# Editing a minibinder against a MarR family regulator

Our target was a DNA-binding MarR family transcriptional regulator from Curtobacterium.

Target sequence: MAPGPSLLHAAFDALIRVETEVWSDIDTAVTAACGMPLSRFETMSVMGSTPDCRVADIADALSITRGGASKIVERIRADGLCERTANPDDGRSAFFVLTPAGAAALDRARSAFDDALRRRVGGRLDDAALHQLVGLLEALRRVPSDEREEPTR

Starting binder: HRLSVEERKRALREVLERLQRHMEDPNPNGGAEFVALIEELIDFARDPDPEVSDEAAAAIRGLVKFLRYQLPDLFRKYAKRFGEVYGERAARR

Predicted complex (target, then binder):
């Protein structure tokens, strides 16, 4: 029997509220510790983990528009934290790579992020509760059609 | 004279159109008009009629994503209030 509409709406609202609050609390903590907004940390993390990183890769990874990704990338570049290199296969598309200063700033921000996450989430839920939470959230995710795991009986 | 639900829905749509123009600006900023529109949107999310408040709350979700990436200082100023909107909506259910 499916859950009633009132409970479904409560679950939806709770998910949105928690995501907003957690993201905001982590953003505040990372900004206070190292001066970097969480959105910049996320963008630079994609650059650092993506070979031949393009604006499109950042937009896809963060689920933002290409225009939005381009604007934040340009601000990171203007601050000397990444550099643009030519894409030899398409001169209108560029690759972005962290500078040494960018990589150092990302490392500091990663430490602040890990600390903030431990305090904000790890301080509220123990390992057993976190495993349950992750499992519940995975149940709600969109299932990729070509990567679906077969259920065990 | 108090506004009807339909008049408030029309007013909300005007706010949303103006917000969208600010969000599409090549150089977005937290100017006074944009801030005033954010304040109006929050007020609409508290409207007693769910046809108005539900549409406003959905728009806040898009605004949150924009502010996080384009105007993080402004996002930080409003983050608590956005969370309060969601908490109030959960409490009404």
């Amino acid at each position: 029997m499916a859950p009633g509409p009132s409970l479904l709406h409560a679950a939806f609202d709770a998910l949105i509220r928690v995501e907003t609050e957690v993201w905001s609390d982590i953003d505040t903590a990372v900004t206070a510790a190292c001066g970097m907004p969480l959105s910049r940390f996320e963008t630079m993390s994609v650059m650092g983990s993506t070979p031949d990183c393009r604006v499109a890769d950042i937009a896809d990874a963060l689920s933002i528009t290409r225009g939005g990704a381009s604007k934040i990338v340009e601000r990171i570049r203007a601050d000397g934290l990444c550099e643009r290199t030519a894409n030899p296969d398409d001169g209108r598309s560029a690759f972005f790579v962290l500078t040494p200063a960018g990589a150092a700033a990302l490392d500091r921000a990663r430490s602040a992020f890990d600390d903030a996450l431990r305090r904000r989430v790890g301080g509220r839920l123990d390992d057993a509760a976190l495993h349950q939470l992750v499992g519940l959230l995975e149940a709600l995710r969109r299932v990729p059609s070509d990567e679906r795991e077969e259920p065990t009986r | 004279h108090r506004l009807s639900v339909e008049e408030r829905k029309r007013a909300l749509r005007e706010v949303l159109e103006r917000l969208q123009r600010h969000m599409e600006d090549p150089n977005p900023n937290g100017g006074a008009e944009f801030v005033a529109l954010i304040e109006e949107l929050i007020d609409f999310a508290r409207d007693p009629d769910p046809e108005v408040s539900d549409e406003a709350a959905a728009a806040i979700r898009g605004l949150v994503k924009f502010l996080r990436y384009q105007l993080p200082d402004l996002f930080r100023k409003y983050a608590k209030r956005f969370g309060e909107v969601y908490g109030e909506r959960a409490a009404r259910r």

Every structure and outcome here was predicted by a model, and none was measured in an experiment.

## Step 1: R93F

We begin at the binder's tail, where R93 became phenylalanine. The arginine had hydrogen-bonded to and rested against target H9, and formed a salt bridge with target D13. The variant was predicted to bind more weakly than the start. Its ring lay against target S6, H9 and A10, which apparently did not repay the lost polar contacts.

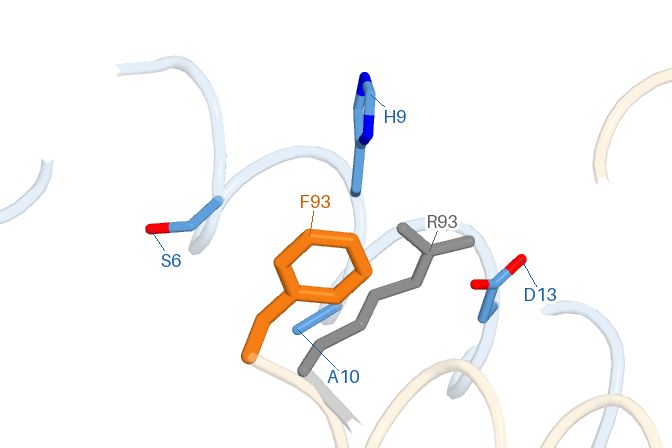
R93F beside target S6, H9, A10 and D13, with the old side chain gray, the new one orange and target residues blue. Each close-up shows one of several predicted models, with close polar atoms joined by dashes; the description keeps to bonds found in a majority of the models.

## Step 2: R68Q

On binder helix 3, R68 became glutamine. It had formed a salt bridge with target E19, leaned on target W23 and made a backbone hydrogen bond to target S39. This edit was computed to be unfavorable. Glutamine kept the latter contacts but, being neutral, lost the salt bridge, the likely cost. Binder K65 also lost its hydrogen bond to the backbone of target S63.

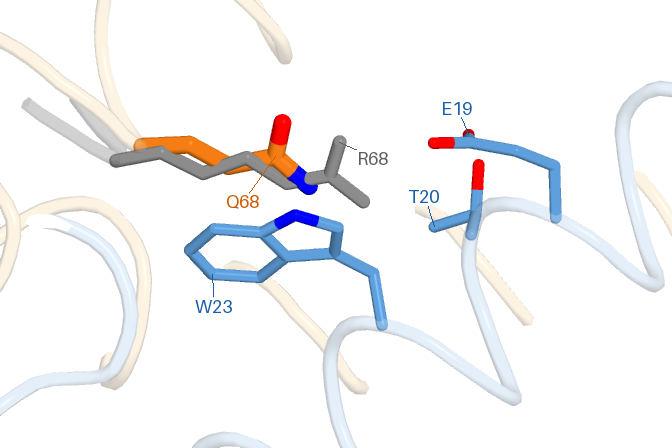
R68Q with target E19, T20 and W23.

## Step 3: G62V

Valine next replaced G62, a helix 3 residue with no lasting target contact. Predicted binding was about the same, so the start remained the running best. The valine found no steady partner on the target either.

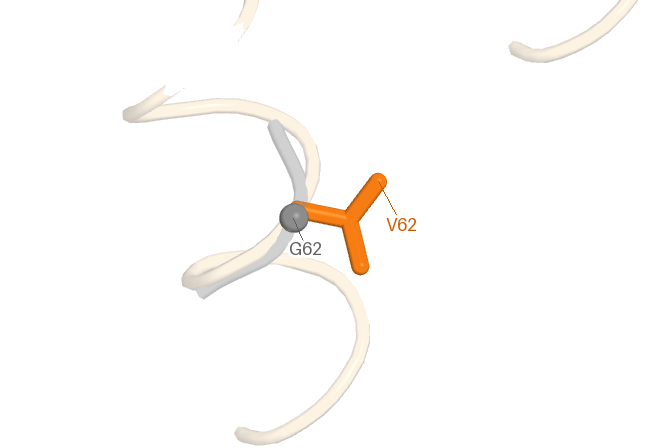
G62V, with no target residue close enough to draw.

## Step 4: F75H, R76P and R93M

Three binder edits came together. On helix 4, F75 had touched target W23 and S24, while R76 paired with target D27 and hydrogen-bonded to target T31. The tail's R93 had held target H9 and D13. The combination came out behind in the prediction. Histidine kept the ring's contacts, but proline only grazed D27, and methionine merely rested on H9. Lost salt bridges or a proline-strained helix could have been responsible.

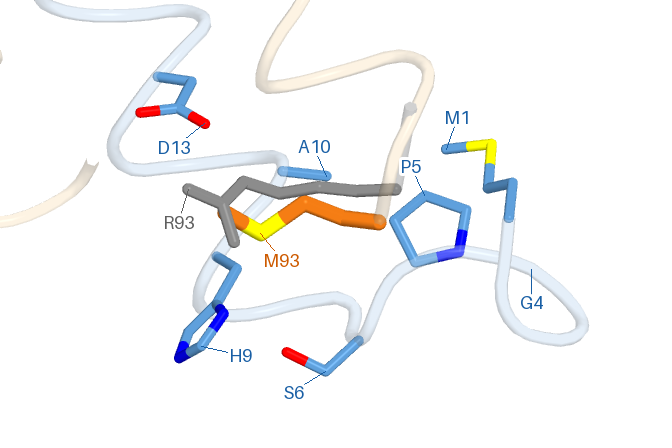
R93M among target residues including S6, H9, A10 and D13.

## Step 5: D25S, R68T and F75I

This step changed binder loop residue D25, whose backbone bonded to target K71, along with R68 and F75, which both lay against target W23. The result was expected to be a far weaker binder. It could not be placed reliably on the target, so no contacts explain the drop. Threonine and isoleucine branch near the backbone and may have suited these helical sites poorly.

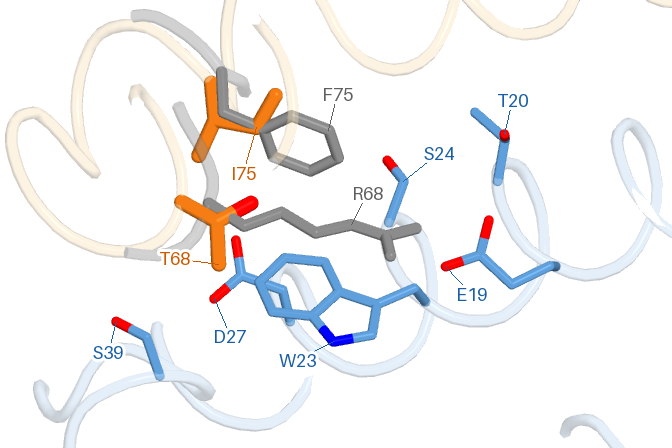
R68T and F75I near target E19, W23, S24 and S39.

## Step 6: G62V, R68Q and Y69W

Here G62V, off the interface, and R68Q, at the salt bridge to target E19, returned alongside Y69W. On helix 3, Y69 had touched target S39 and I64, hydrogen-bonded to target E42, and bonded through its backbone to target R75. This design was predicted to bind more tightly and became the running best, carrying all three edits forward.

The tryptophan nestled among target W23, S39, E42, L62, I64 and I72. Binder Q68 stayed on W23, and binder K65 traded its bond to target S63 for the salt bridge with E19. Binder R93 let go of target H9. Since neither companion edit had helped alone, the larger ring filling a mostly hydrophobic pocket is a plausible explanation, although Y69W was never tried by itself.

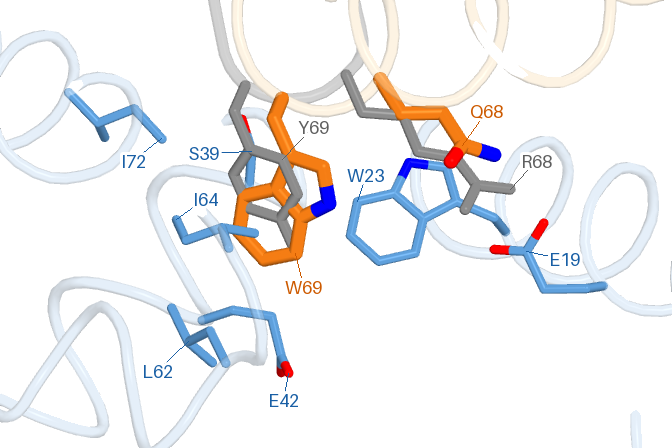
Y69W and R68Q with target E19, W23, S39, E42, L62, I64 and I72.

## Step 7: Q68I, F75Y and Y86W

These binder edits all faced one target helix. Q68 had touched target W23, F75 had covered target T20, W23 and S24, and Y86, on helix 4, had met target I16, R17 and T20. The prediction put the variant far behind the running best. No dependable binding arrangement emerged. Larger rings may have crowded the interface, but no single edit could be blamed.

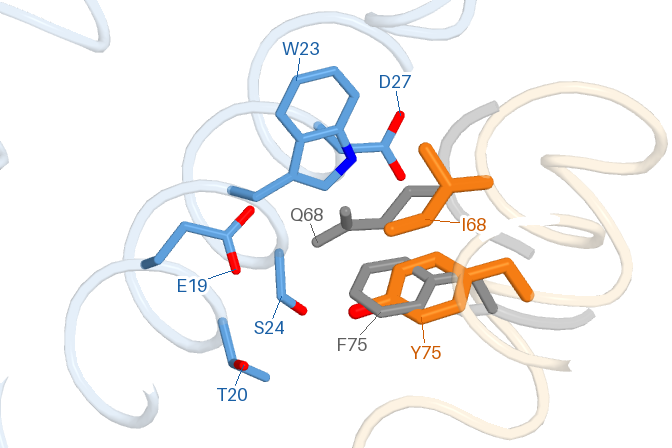
F75Y and Q68I beside target E19, T20, W23, S24 and D27.

## Step 8: Q70G

Glycine replaced Q70 on helix 3. The glutamine had lain against target K71 and hydrogen-bonded to target R75 and the backbone of target G68. Removing its side chain was computed to be unfavorable. Only a backbone hydrogen bond to R75 survived there. Binder Q68 regained its backbone bond to target S39, apparently too little compensation.

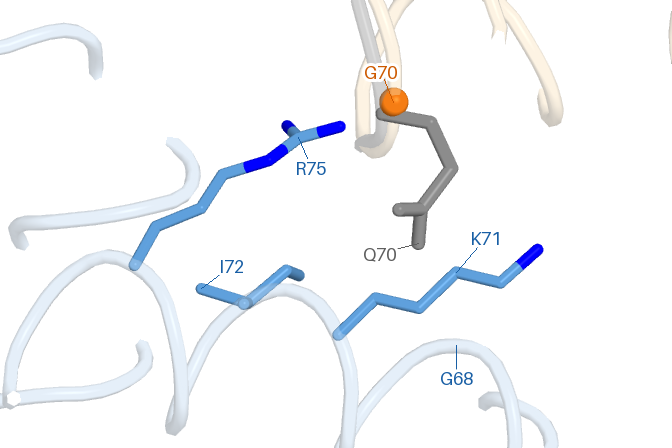
Q70G with target G68, K71, I72 and R75.

## Step 9: G83I

On helix 4, G83 had made no steady contact with the target, and it became isoleucine. The variant came out ahead in the prediction and took over as the running best. The new side chain reached target T20 and E21, probably filling a gap between the helices. Replacing a flexible glycine may also have steadied helix 4.

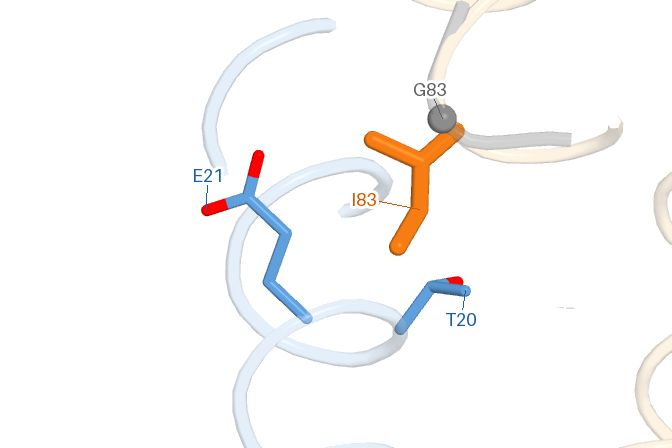
G83I beside target T20 and E21.

## Step 10: E24K, V64L and Y86I

These edits spanned three binder helices. E24, on helix 1, had only brushed target K71, and V64, on helix 3, had brushed target T20. Y86 had lain across target I16, R17 and T20. The design was predicted to bind far more weakly. Leucine settled against T20 and binder M23 gained a backbone bond to K71, but the new lysine remained peripheral and isoleucine held no steady contact. Losing the tyrosine's broad ring was a likely cause, though it was not isolated.

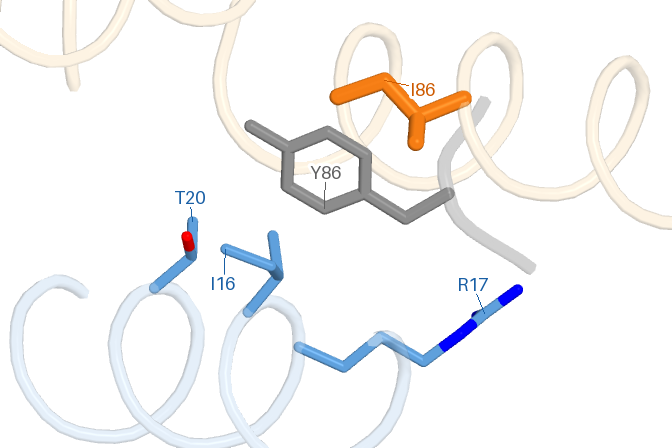
Y86I with target I16, R17 and T20.

## Step 11: Q68V, R76M and G87N

Before these edits, binder Q68 had rested on target W23, R76 had bonded to target D27 and T31, and G87, on helix 4, had skimmed target R17. Together they were computed to be strongly unfavorable. The binder's placement became uncertain, leaving the cause open, although methionine cannot supply arginine's salt bridge.

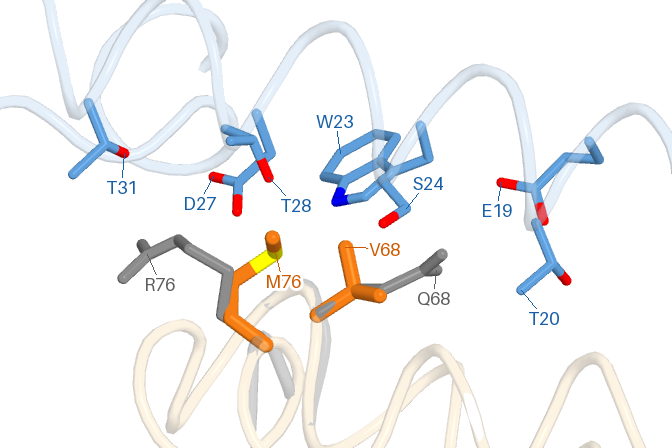
R76M and Q68V, laid onto the earlier design's pose, near target W23, D27 and T31.

## Step 12: A11L

Leucine replaced A11, a helix 1 residue without a steady target partner. The prediction came out about level, and the edit was not kept. Leucine did not engage the target either, though binder R93 touched target H9 again.

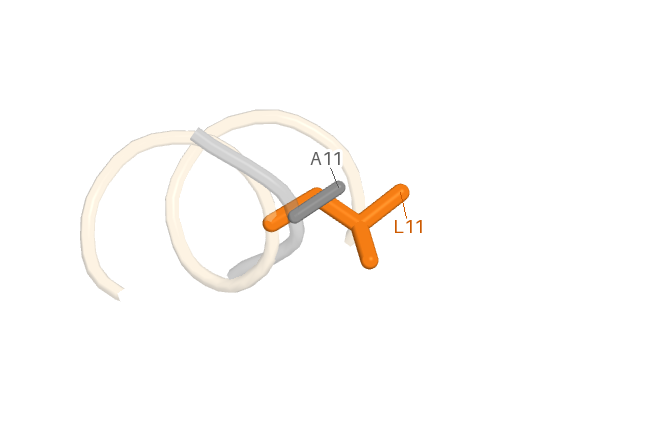
A11L, with no target residue near enough to show.

## Step 13: A79I, I83A and A90L

All three edits lay along binder helix 4. A79 had grazed target S24, I83 had pressed on target T20 and E21, and A90 had grazed target D13 and R17. A far weaker binder was expected from this combination. Alanine lost the contacts at position 83, while the enlarged side chains hardly reached the target. Binder F75 and Y86 also came off T20, and binder Q70 lost a hydrogen bond to target R75. Redistributing the bulk may have unseated the helix.

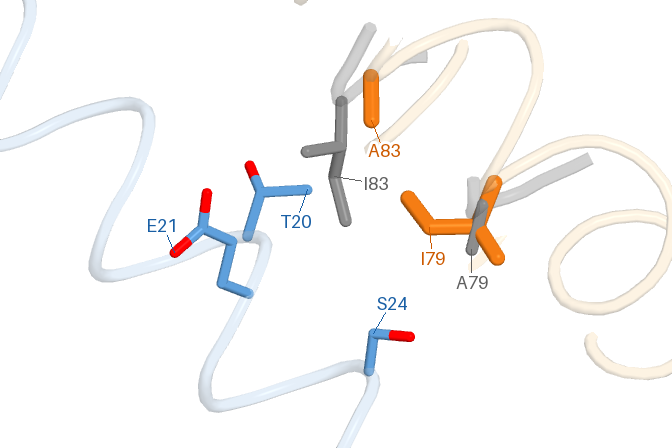
I83A and A79I with target T20, E21 and S24.

## Step 14: Q70D

Aspartate replaced binder Q70, the partner of target G68, K71 and R75. In the prediction, this variant fell behind. It did form salt bridges with K71 and R75, but the bond to G68 disappeared, as did binder D25's backbone bond to K71. Charge pairing apparently could not replace the hydrogen bonding of the longer, neutral amide.

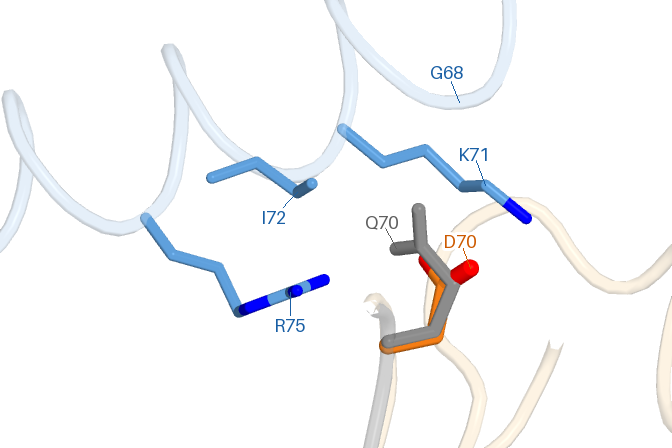
Q70D beside target G68, K71, I72 and R75.

## Step 15: S4P

In the binder's opening loop, S4 had no lasting target contact and became proline. Computed binding was essentially unchanged, and the running best stood. Proline likewise stayed clear of the interface.

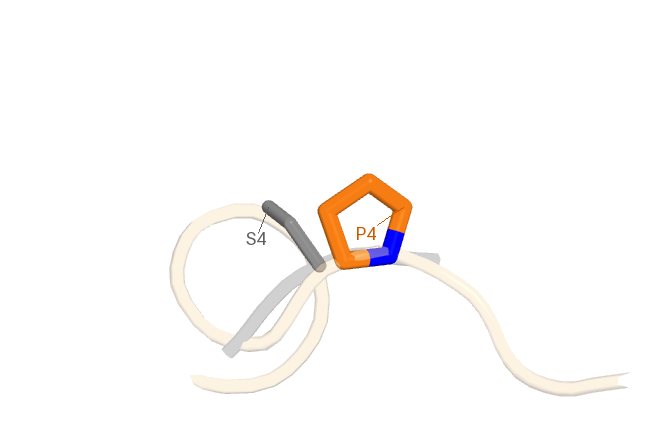
S4P, with no target residue within drawing range.

## Step 16: R18E

This edit reversed the charge of binder R18, on helix 1, which had no steady hold on the target. The variant was predicted to bind about as well and was not carried forward. Glutamate also lacked a target partner, which probably explains the indifference.

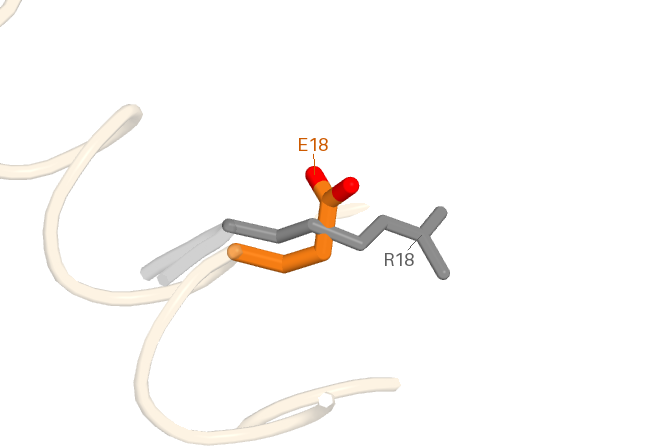
R18E, with no target residue close enough to appear.

## The overall best design

The best design came from step 9 and carried G62V, R68Q, Y69W and G83I. It was predicted to bind far more tightly than the start, with a confidently modelled interface.

Final binder: HRLSVEERKRALREVLERLQRHMEDPNPNGGAEFVALIEELIDFARDPDPEVSDEAAAAIRVLVKFLQWQLPDLFRKYAKRFIEVYGERAARR

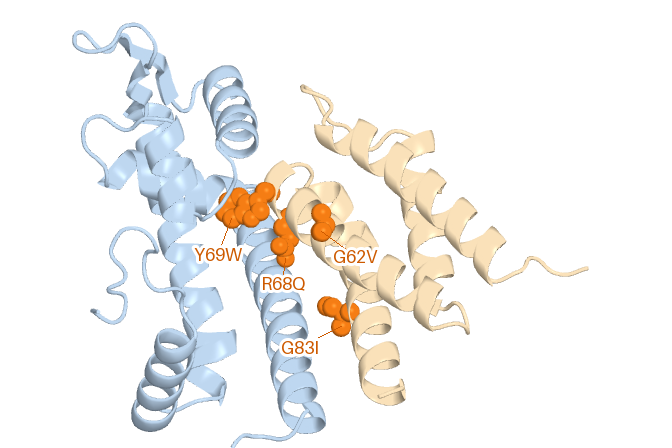
The final complex, with the target pale blue, the binder pale orange and side chains that differ from the start as orange spheres.

## What this target wants from a binder

So what did the predictions favor? On binder helix 3, they favored a large aromatic at 69, tryptophan, in the pocket around target W23, L62, I64 and I72. They preferred glutamine at 70 for its hydrogen bonds, and apparently a positive residue, at 65 or 68, facing target E19.

On helix 4, they favored a hydrophobic isoleucine at 83 against target T20 and E21. The best design also kept aromatic rings at 75 and 86 and arginine at 76 opposite target D27, though these were only edited in combinations.

The predictions argued against giving up salt bridges without replacement, shortening binder Q70, or reshaping several helix 4 contacts at once. Single edits that left a side chain out of the target's reach made little predicted difference.